# Fitting a minibinder to a DUF4351 protein

A lone tryptophan sits on a strand at this binding site, beside helices rich in phenylalanine and a scattering of charged side chains. It belongs to our target, a DUF4351 domain-containing protein from Cyanophyceae. The binder is a 63-residue miniprotein that meets it with two helices and the loop between them.

Target sequence: MKTDSIFYQIFLKFPRSFFDLIGESSTAVDNYQFTSREVKQLSFRLDGLFLPTGEETDLPFYLVEVQFQPDPDFYYRLFSEFFLVLKQYKPPYPWQIVVIYASRQIEREQSLHFGDFLGLSRIRRIYLDELGQAANSSLGIGVIKLVVESQEQAVSVAQALIEQTKNQLTDETIQKNLIDLIENIIVYKFPLKSREEIEAMFNLSDLKQTKVYQEALAEGEEKGIILGKQQGEANLVLRLLTRRFGEISPTLVEGIRGLSVEQLEDLAEALLDFRSEEDLRQWLQVNR

Starting binder: MSDDDEWLRQAYAYFLAFDKRRAEARARARDGGDDGDDDPPPWTEEDEEFFDRVFERFQELLQ

In silico complex, binder last:
Amino acid sequence: MKTDSIFYQIFLKFPRSFFDLIGESSTAVDNYQFTSREVKQLSFRLDGLFLPTGEETDLPFYLVEVQFQPDPDFYYRLFSEFFLVLKQYKPPYPWQIVVIYASRQIEREQSLHFGDFLGLSRIRRIYLDELGQAANSSLGIGVIKLVVESQEQAVSVAQALIEQTKNQLTDETIQKNLIDLIENIIVYKFPLKSREEIEAMFNLSDLKQTKVYQEALAEGEEKGIILGKQQGEANLVLRLLTRRFGEISPTLVEGIRGLSVEQLEDLAEALLDFRSEEDLRQWLQVNR
Amino acid sequence: MSDDDEWLRQAYAYFLAFDKRRAEARARARDGGDDGDDDPPPWTEEDEEFFDRVFERFQELLQ
């Protein structure tokens, strides 16, 4: 089911890809929201809906299904879901159904039971291995086609898509989302390669350096918090001792600054009972 | 001989008529010169019953 998860991510993070695939304008996406939670009573997870967001009732909603594995029960599930969506939500929009197959060989013959329904023009079946070269001008279709691309060509195709993304998109958030999608598709296609190997193949180090820097910064901040606590407690203990006994010898100061946090906390409790600097010296000798 | 085939053909015929009625209702709301305040009319009781039967039948077939 990783294939369904990849398409869910594509449609969620770069929904223009769907509208490019079905031949709508690149701005059609501005009128839609992608969601997958609409049919709670059926407990179906893989349902994809593109719902109009405005008040225009001429725009259709799209029920989208992706099939990369043969399933003889698929059309029973599809139409059960479709009729339930209509009955429960009564959307005030025309309907469209789009089924996205990896190839024609995935589709199982259903004409005996569903031939009449499948003949409706508002049920569209798209076979990704049959998309033409003209579709390659679209980033959205290019990302979808990468899912079905051969391993031999996938690296060069992904590199071209990354360059297209940097050159054609000005929104940095959209760019980062699309580059992450392309990498995730390559991870899917090369399951025996590590993510580090894949990042090296595509020279993604500049973006992943931000992740590496964020991880290193988080580790350095954690170490800095621990070190800062040790230094702060040492300073506090020294301040208390100085207030009680005056200037403390440099040797004892160094000894205190070398203590662990736990030792400093023990010393802070013990110093309440000290009567002179000699008691500090003895305490350090015992507790080193 | 197949009850499923006959049932599916009857369901298809009803759905086509339903879909046509809904499309015509949306078109009339648009053409009537209203500003779009009027939603398409509610589903009839017959339509509600049809969709209940279709849903129940498909669930049985998936079992």

All structures and binding changes here are computed by a structure prediction model, not measured. Each mutant is built on, and compared with, the best design so far, which we call the template.

## F51Q

The model says F51Q greatly weakens the interface. Phe51, on the binder's second helix, lies against the target's Phe83, Leu86 and Lys87. With glutamine there, the model cannot place the binder reliably. A polar amide is probably a poor substitute for a ring among these largely greasy surfaces.

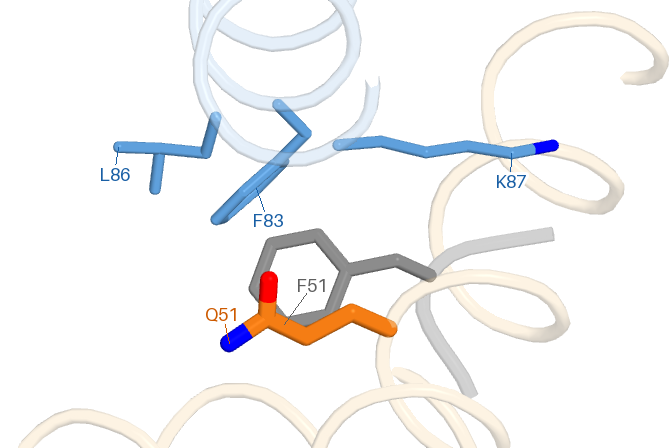
F51Q beside the target's Phe83, Leu86 and Lys87, with the old side chain gray, the new one orange and target residues blue. Each close-up shows one of several predicted models, with close polar atoms joined by dashes; only those that persist from model to model count as bonds in the text.

## R26E

Applied to the template, R26E strongly disfavors predicted binding. Arg26, on the binder's first helix, rests against the target's Pro94, close to the like charge of Arg122. Reversing the charge looks attractive on paper, yet no dependable complex emerges. The contacts do not explain why, though arginine's long side chain may matter more than the repulsion.

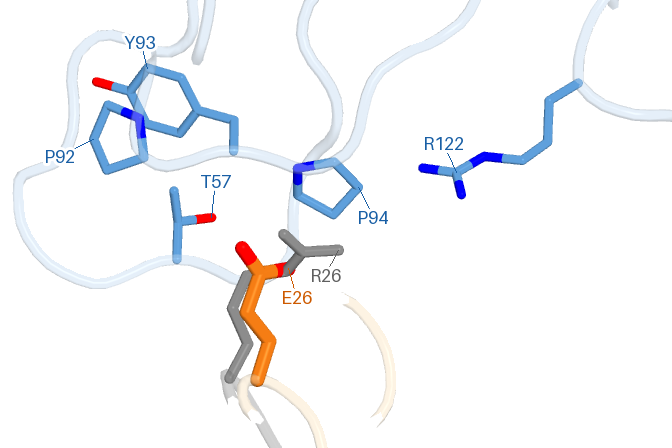
R26E with the target's Thr57, Pro92, Tyr93, Pro94 and Arg122.

## D5E/D19N

When it comes to D5E/D19N, modelled binding gets much worse. Both positions are on the binder's first helix. Asp5 only grazes the target's Leu112 and His113, while Asp19 hydrogen-bonds to Trp95 and forms a salt bridge with Arg122. The mutant's placement is uncertain. Losing the charge at position 19 is a plausible cause, but this pair cannot separate the two mutations.

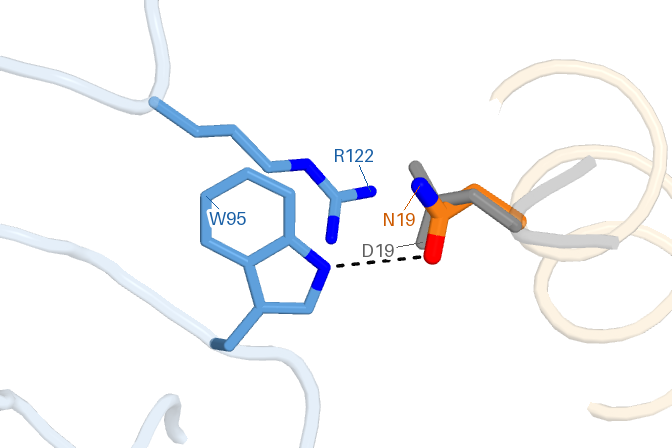
D19N with the target's Trp95 and Arg122.

## L8M

For L8M, the computed outcome is positive. Leu8, early in the binder's first helix, touches the target's His113. Methionine keeps that contact and also reaches Phe114 and Phe117, suggesting that its longer, flexible chain suits this aromatic patch. Elsewhere, binder Glu48 gains a backbone hydrogen bond with target Lys87, and binder Phe58 loses touch with target Tyr76. This mutant becomes the template.

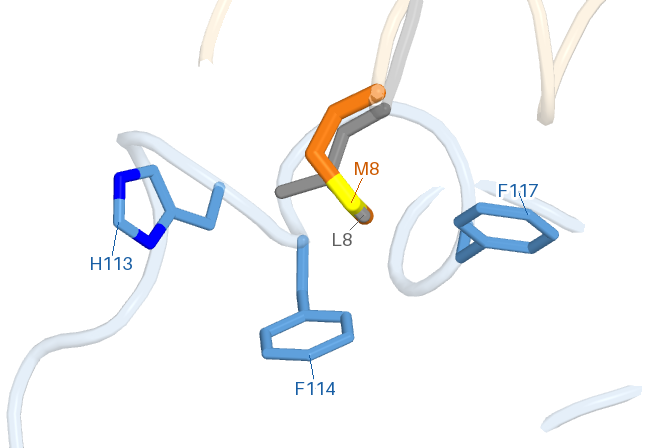
L8M with the target's His113, Phe114 and Phe117.

## D19W

The model says D19W severely weakens the interface. The binder's Asp19 nestles against the target's Trp95, hydrogen-bonds to it and pairs with Arg122. Tryptophan brings bulk and no charge to this polar spot, which may be why the model finds no convincing arrangement.

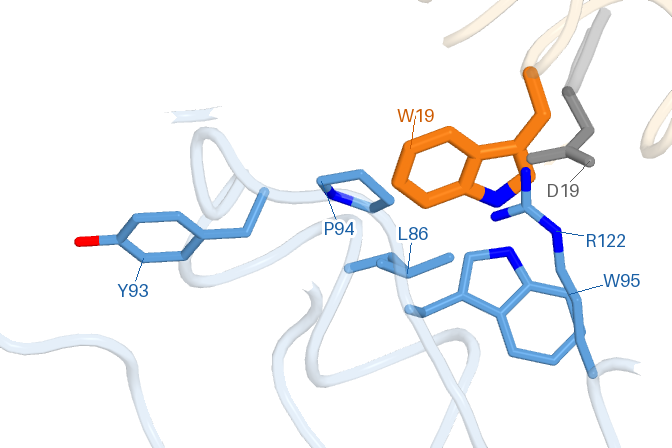
D19W with the target's Leu86, Tyr93, Pro94, Trp95 and Arg122.

## F15M

F15M disfavors binding in the prediction. Phe15, on the binder's first helix, sits among the target's Phe82, Phe83, Trp95 and Phe117. Methionine loses Phe83 but holds the rest, and some contacts shift elsewhere. A broad ring seems to fill this aromatic cluster better than a slim chain.

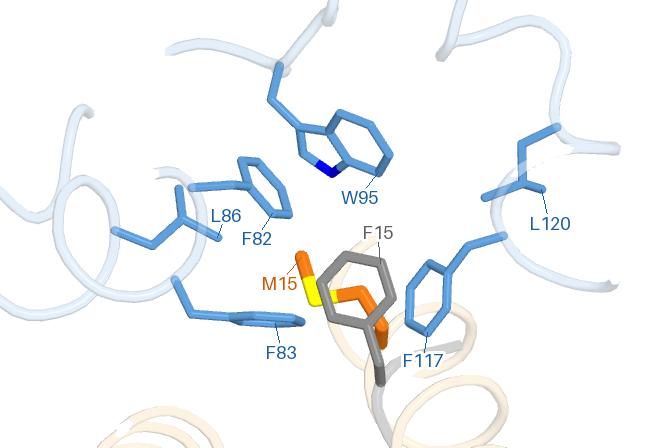
F15M with the target's Phe82, Phe83, Leu86, Trp95, Phe117 and Leu120.

## D19A/D52W

With D19A/D52W, predicted binding drops sharply. Alanine cannot reproduce Asp19's polar links to the target's Trp95 and Arg122. Tryptophan at position 52, on the binder's second helix, removes an acid that pairs with the target's Lys87. The model settles on no trustworthy complex, and either mutation could be responsible.

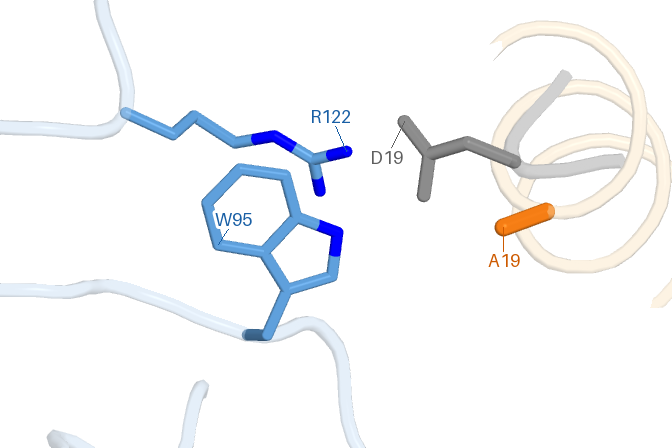
D19A, laid onto the template's pose, with the target's Trp95 and Arg122.

## M8S/D19P

Computed against the template, M8S/D19P is strongly negative. Serine is small and polar where the binder's Met8 meets the target's His113, Phe114 and Phe117. Proline removes the acid facing Trp95 and Arg122, and also tends to disrupt helices. The binding arrangement becomes unreliable, and we cannot apportion the blame.

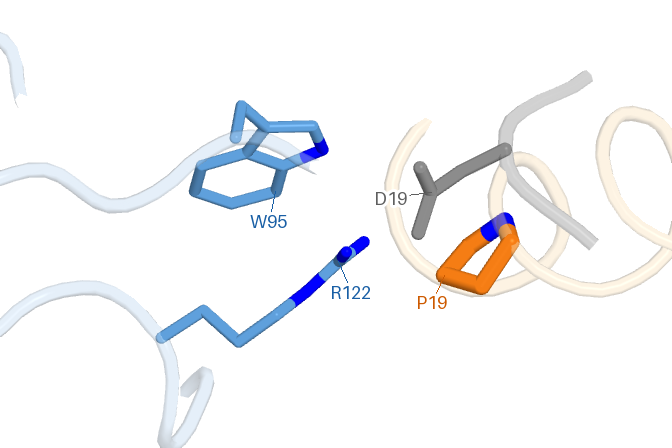
D19P, laid onto the template's pose, with the target's Trp95 and Arg122.

## Y12V

The model says Y12V weakens the interface. From the binder's first helix, Tyr12 spans the target's Asp116, Phe117 and Leu120. Valine reaches only Phe117, so it is probably too short to cover this surface. A new contact between binder Phe15 and target Leu86 does not make up the difference.

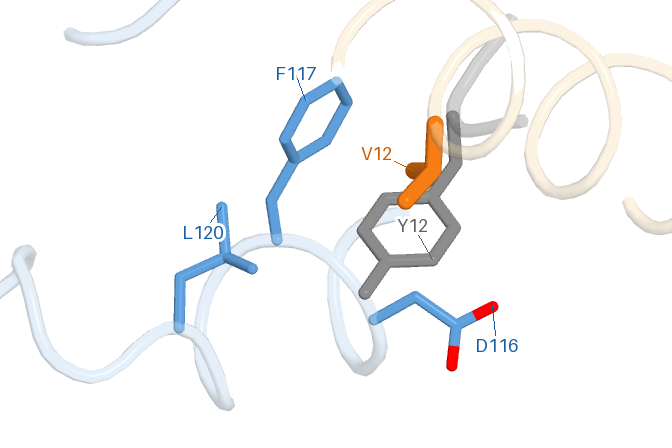
Y12V with the target's Asp116, Phe117 and Leu120.

## D19E

Applied to the template, D19E disfavors modelled binding. Glutamate preserves the contacts with the target's Trp95 and Arg122, salt bridge included, so the local contacts do not explain the decline. Farther off, binder Arg26 loses target Tyr93 and binder Phe55 loses target Gln41. Perhaps the extra methylene nudges the binder out of position.

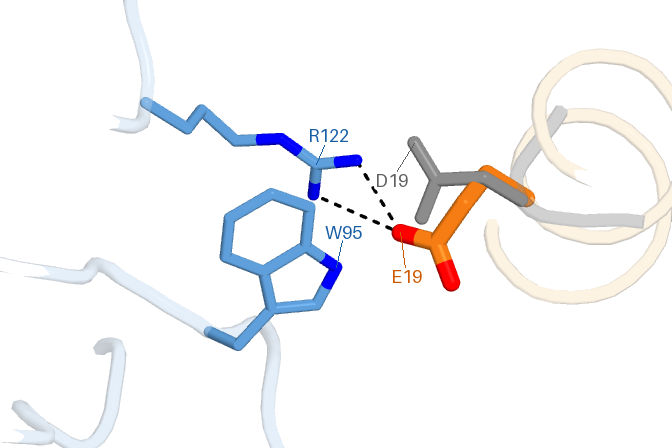
D19E with the target's Trp95 and Arg122.

## F55Y

With F55Y, predicted binding stays about where it was. Phe55, on the binder's second helix, contacts the target's Gln41, Leu42 and Leu84. Tyrosine keeps the leucines and lets go of Gln41. The added hydroxyl appears to bring nothing useful, and the template keeps phenylalanine.

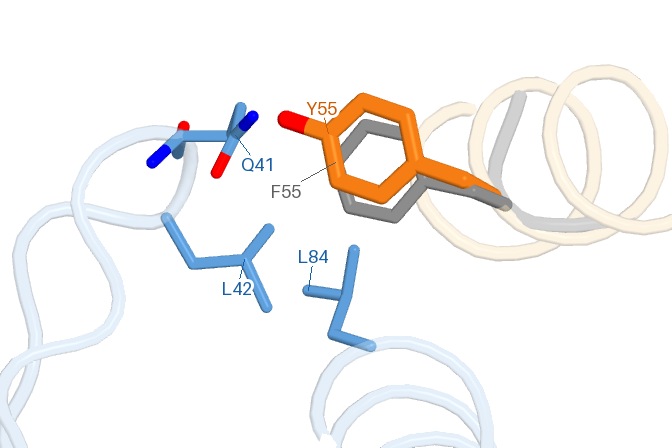
F55Y with the target's Gln41, Leu42 and Leu84.

## F55I

F55I comes out positive for computed binding. Isoleucine retains the target's Leu84 but trades Gln41 and Leu42 for Phe83 and Lys87. A compact, branched side chain may sit against that target helix more snugly than either aromatic ring. Although binder Glu48 loses its backbone hydrogen bond with target Lys87, Ile55 joins Met8 in the template.

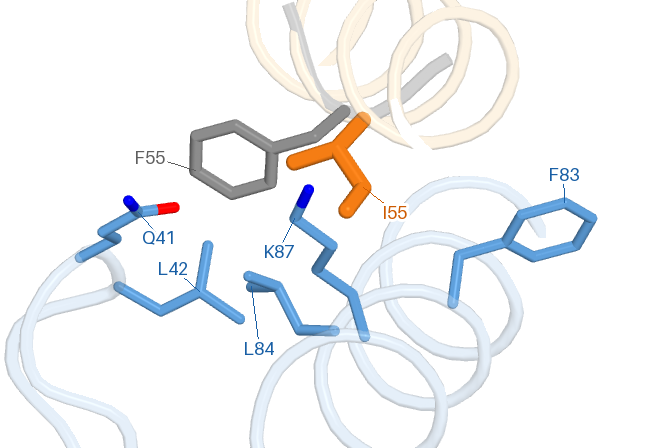
F55I with the target's Gln41, Leu42, Phe83, Leu84 and Lys87.

## D19Q

The model says D19Q weakens the interface. Glutamine still touches and hydrogen-bonds to the target's Trp95, but it cannot form a salt bridge with Arg122. Binder Arg26 also slips away from target Pro94. Taken with D19E, this suggests that position 19 benefits from being short as well as acidic.

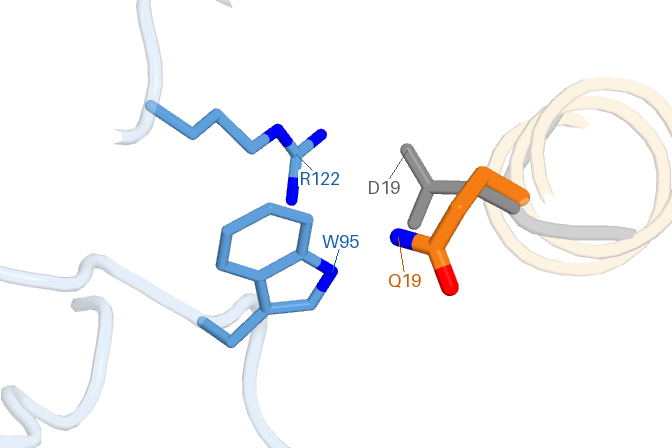
D19Q with the target's Trp95 and Arg122.

## D5E/F58I

Applied to the template, D5E/F58I favors predicted binding. The binder's Glu5 touches the target's Leu112, as Asp5 does in the template. On the second helix, Ile58 keeps the old ring's contacts with the target's Tyr76, Phe79, Phe83 and Phe114 but gives up Ser80. Elsewhere, binder Phe15 gains target Leu86, while Met8 loses target Phe117 and Ile55 loses target Lys87.

A smaller side chain at 58 may let the helices settle differently, but neither mutation is tested alone, so they share the credit and both enter the template. That Glu5 is tolerated here also points to D19N as the likelier problem in the earlier pair.

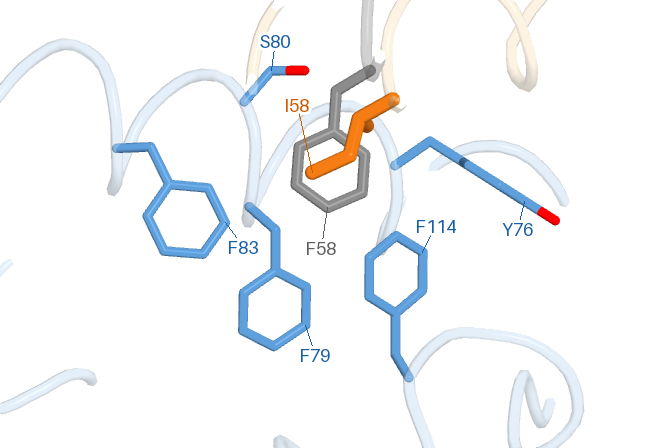
F58I with the target's Tyr76, Phe79, Ser80, Phe83 and Phe114.

## G33E

For G33E, modelled binding is essentially unchanged. Position 33 lies in the binder's loop, where neither glycine nor glutamate makes lasting contact with the target. The new charge apparently has nothing to engage, and the template keeps glycine.

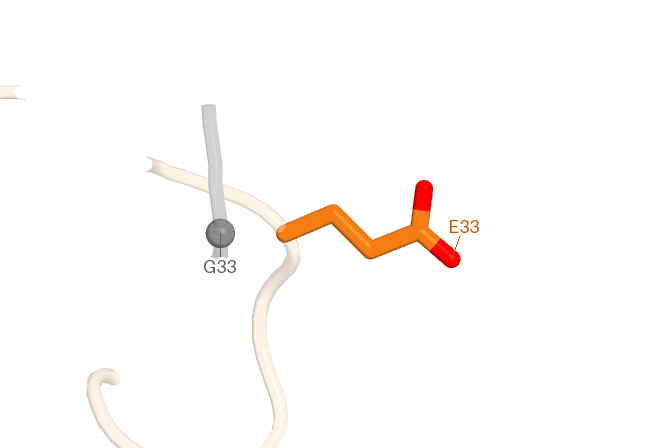
G33E, with no target residue near enough to be drawn.

## What this target wants

The best design carries D5E/L8M/F55I/F58I. The model places it confidently and predicts far better binding than for the starting binder.

Final binder: MSDDEEWMRQAYAYFLAFDKRRAEARARARDGGDDGDDDPPPWTEEDEEFFDRVIERIQELLQ

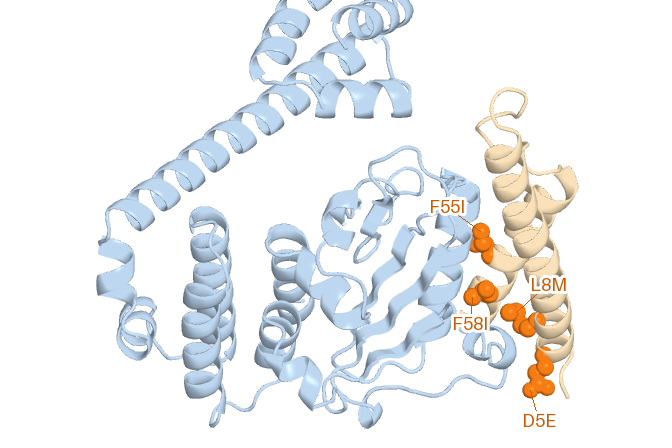
The final complex, with the target pale blue, the binder pale orange and side chains that differ from the start as orange spheres.

The predictions favor a hydrophobic core with side chains sized to each spot. Large aromatics suit binder positions 12, 15 and 51, which face the target's Phe117, Trp95 and Phe83 region. Methionine suits position 8, beside the target's His113 and Phe114. Isoleucine is preferred at 55 and, in company with Glu5, at 58, both against the target's Phe83.

Around that core, the predictions favor Asp19, a short acid that engages the target's Trp95 and Arg122. Every mutant that replaces it fares worse. Arg26 is worth keeping despite the positive charge nearby. The binder's Trp43, Glu48 and Asp52 around the target's Lys87, and its Arg30 paired with the target's Asp58, persist in the final model, though none is tested alone.

The changes to avoid, going by these predictions, are trimming the rings at 12 and 15, putting a polar amide at 51, reversing the charge at 26, and lengthening or neutralizing the acid at 19.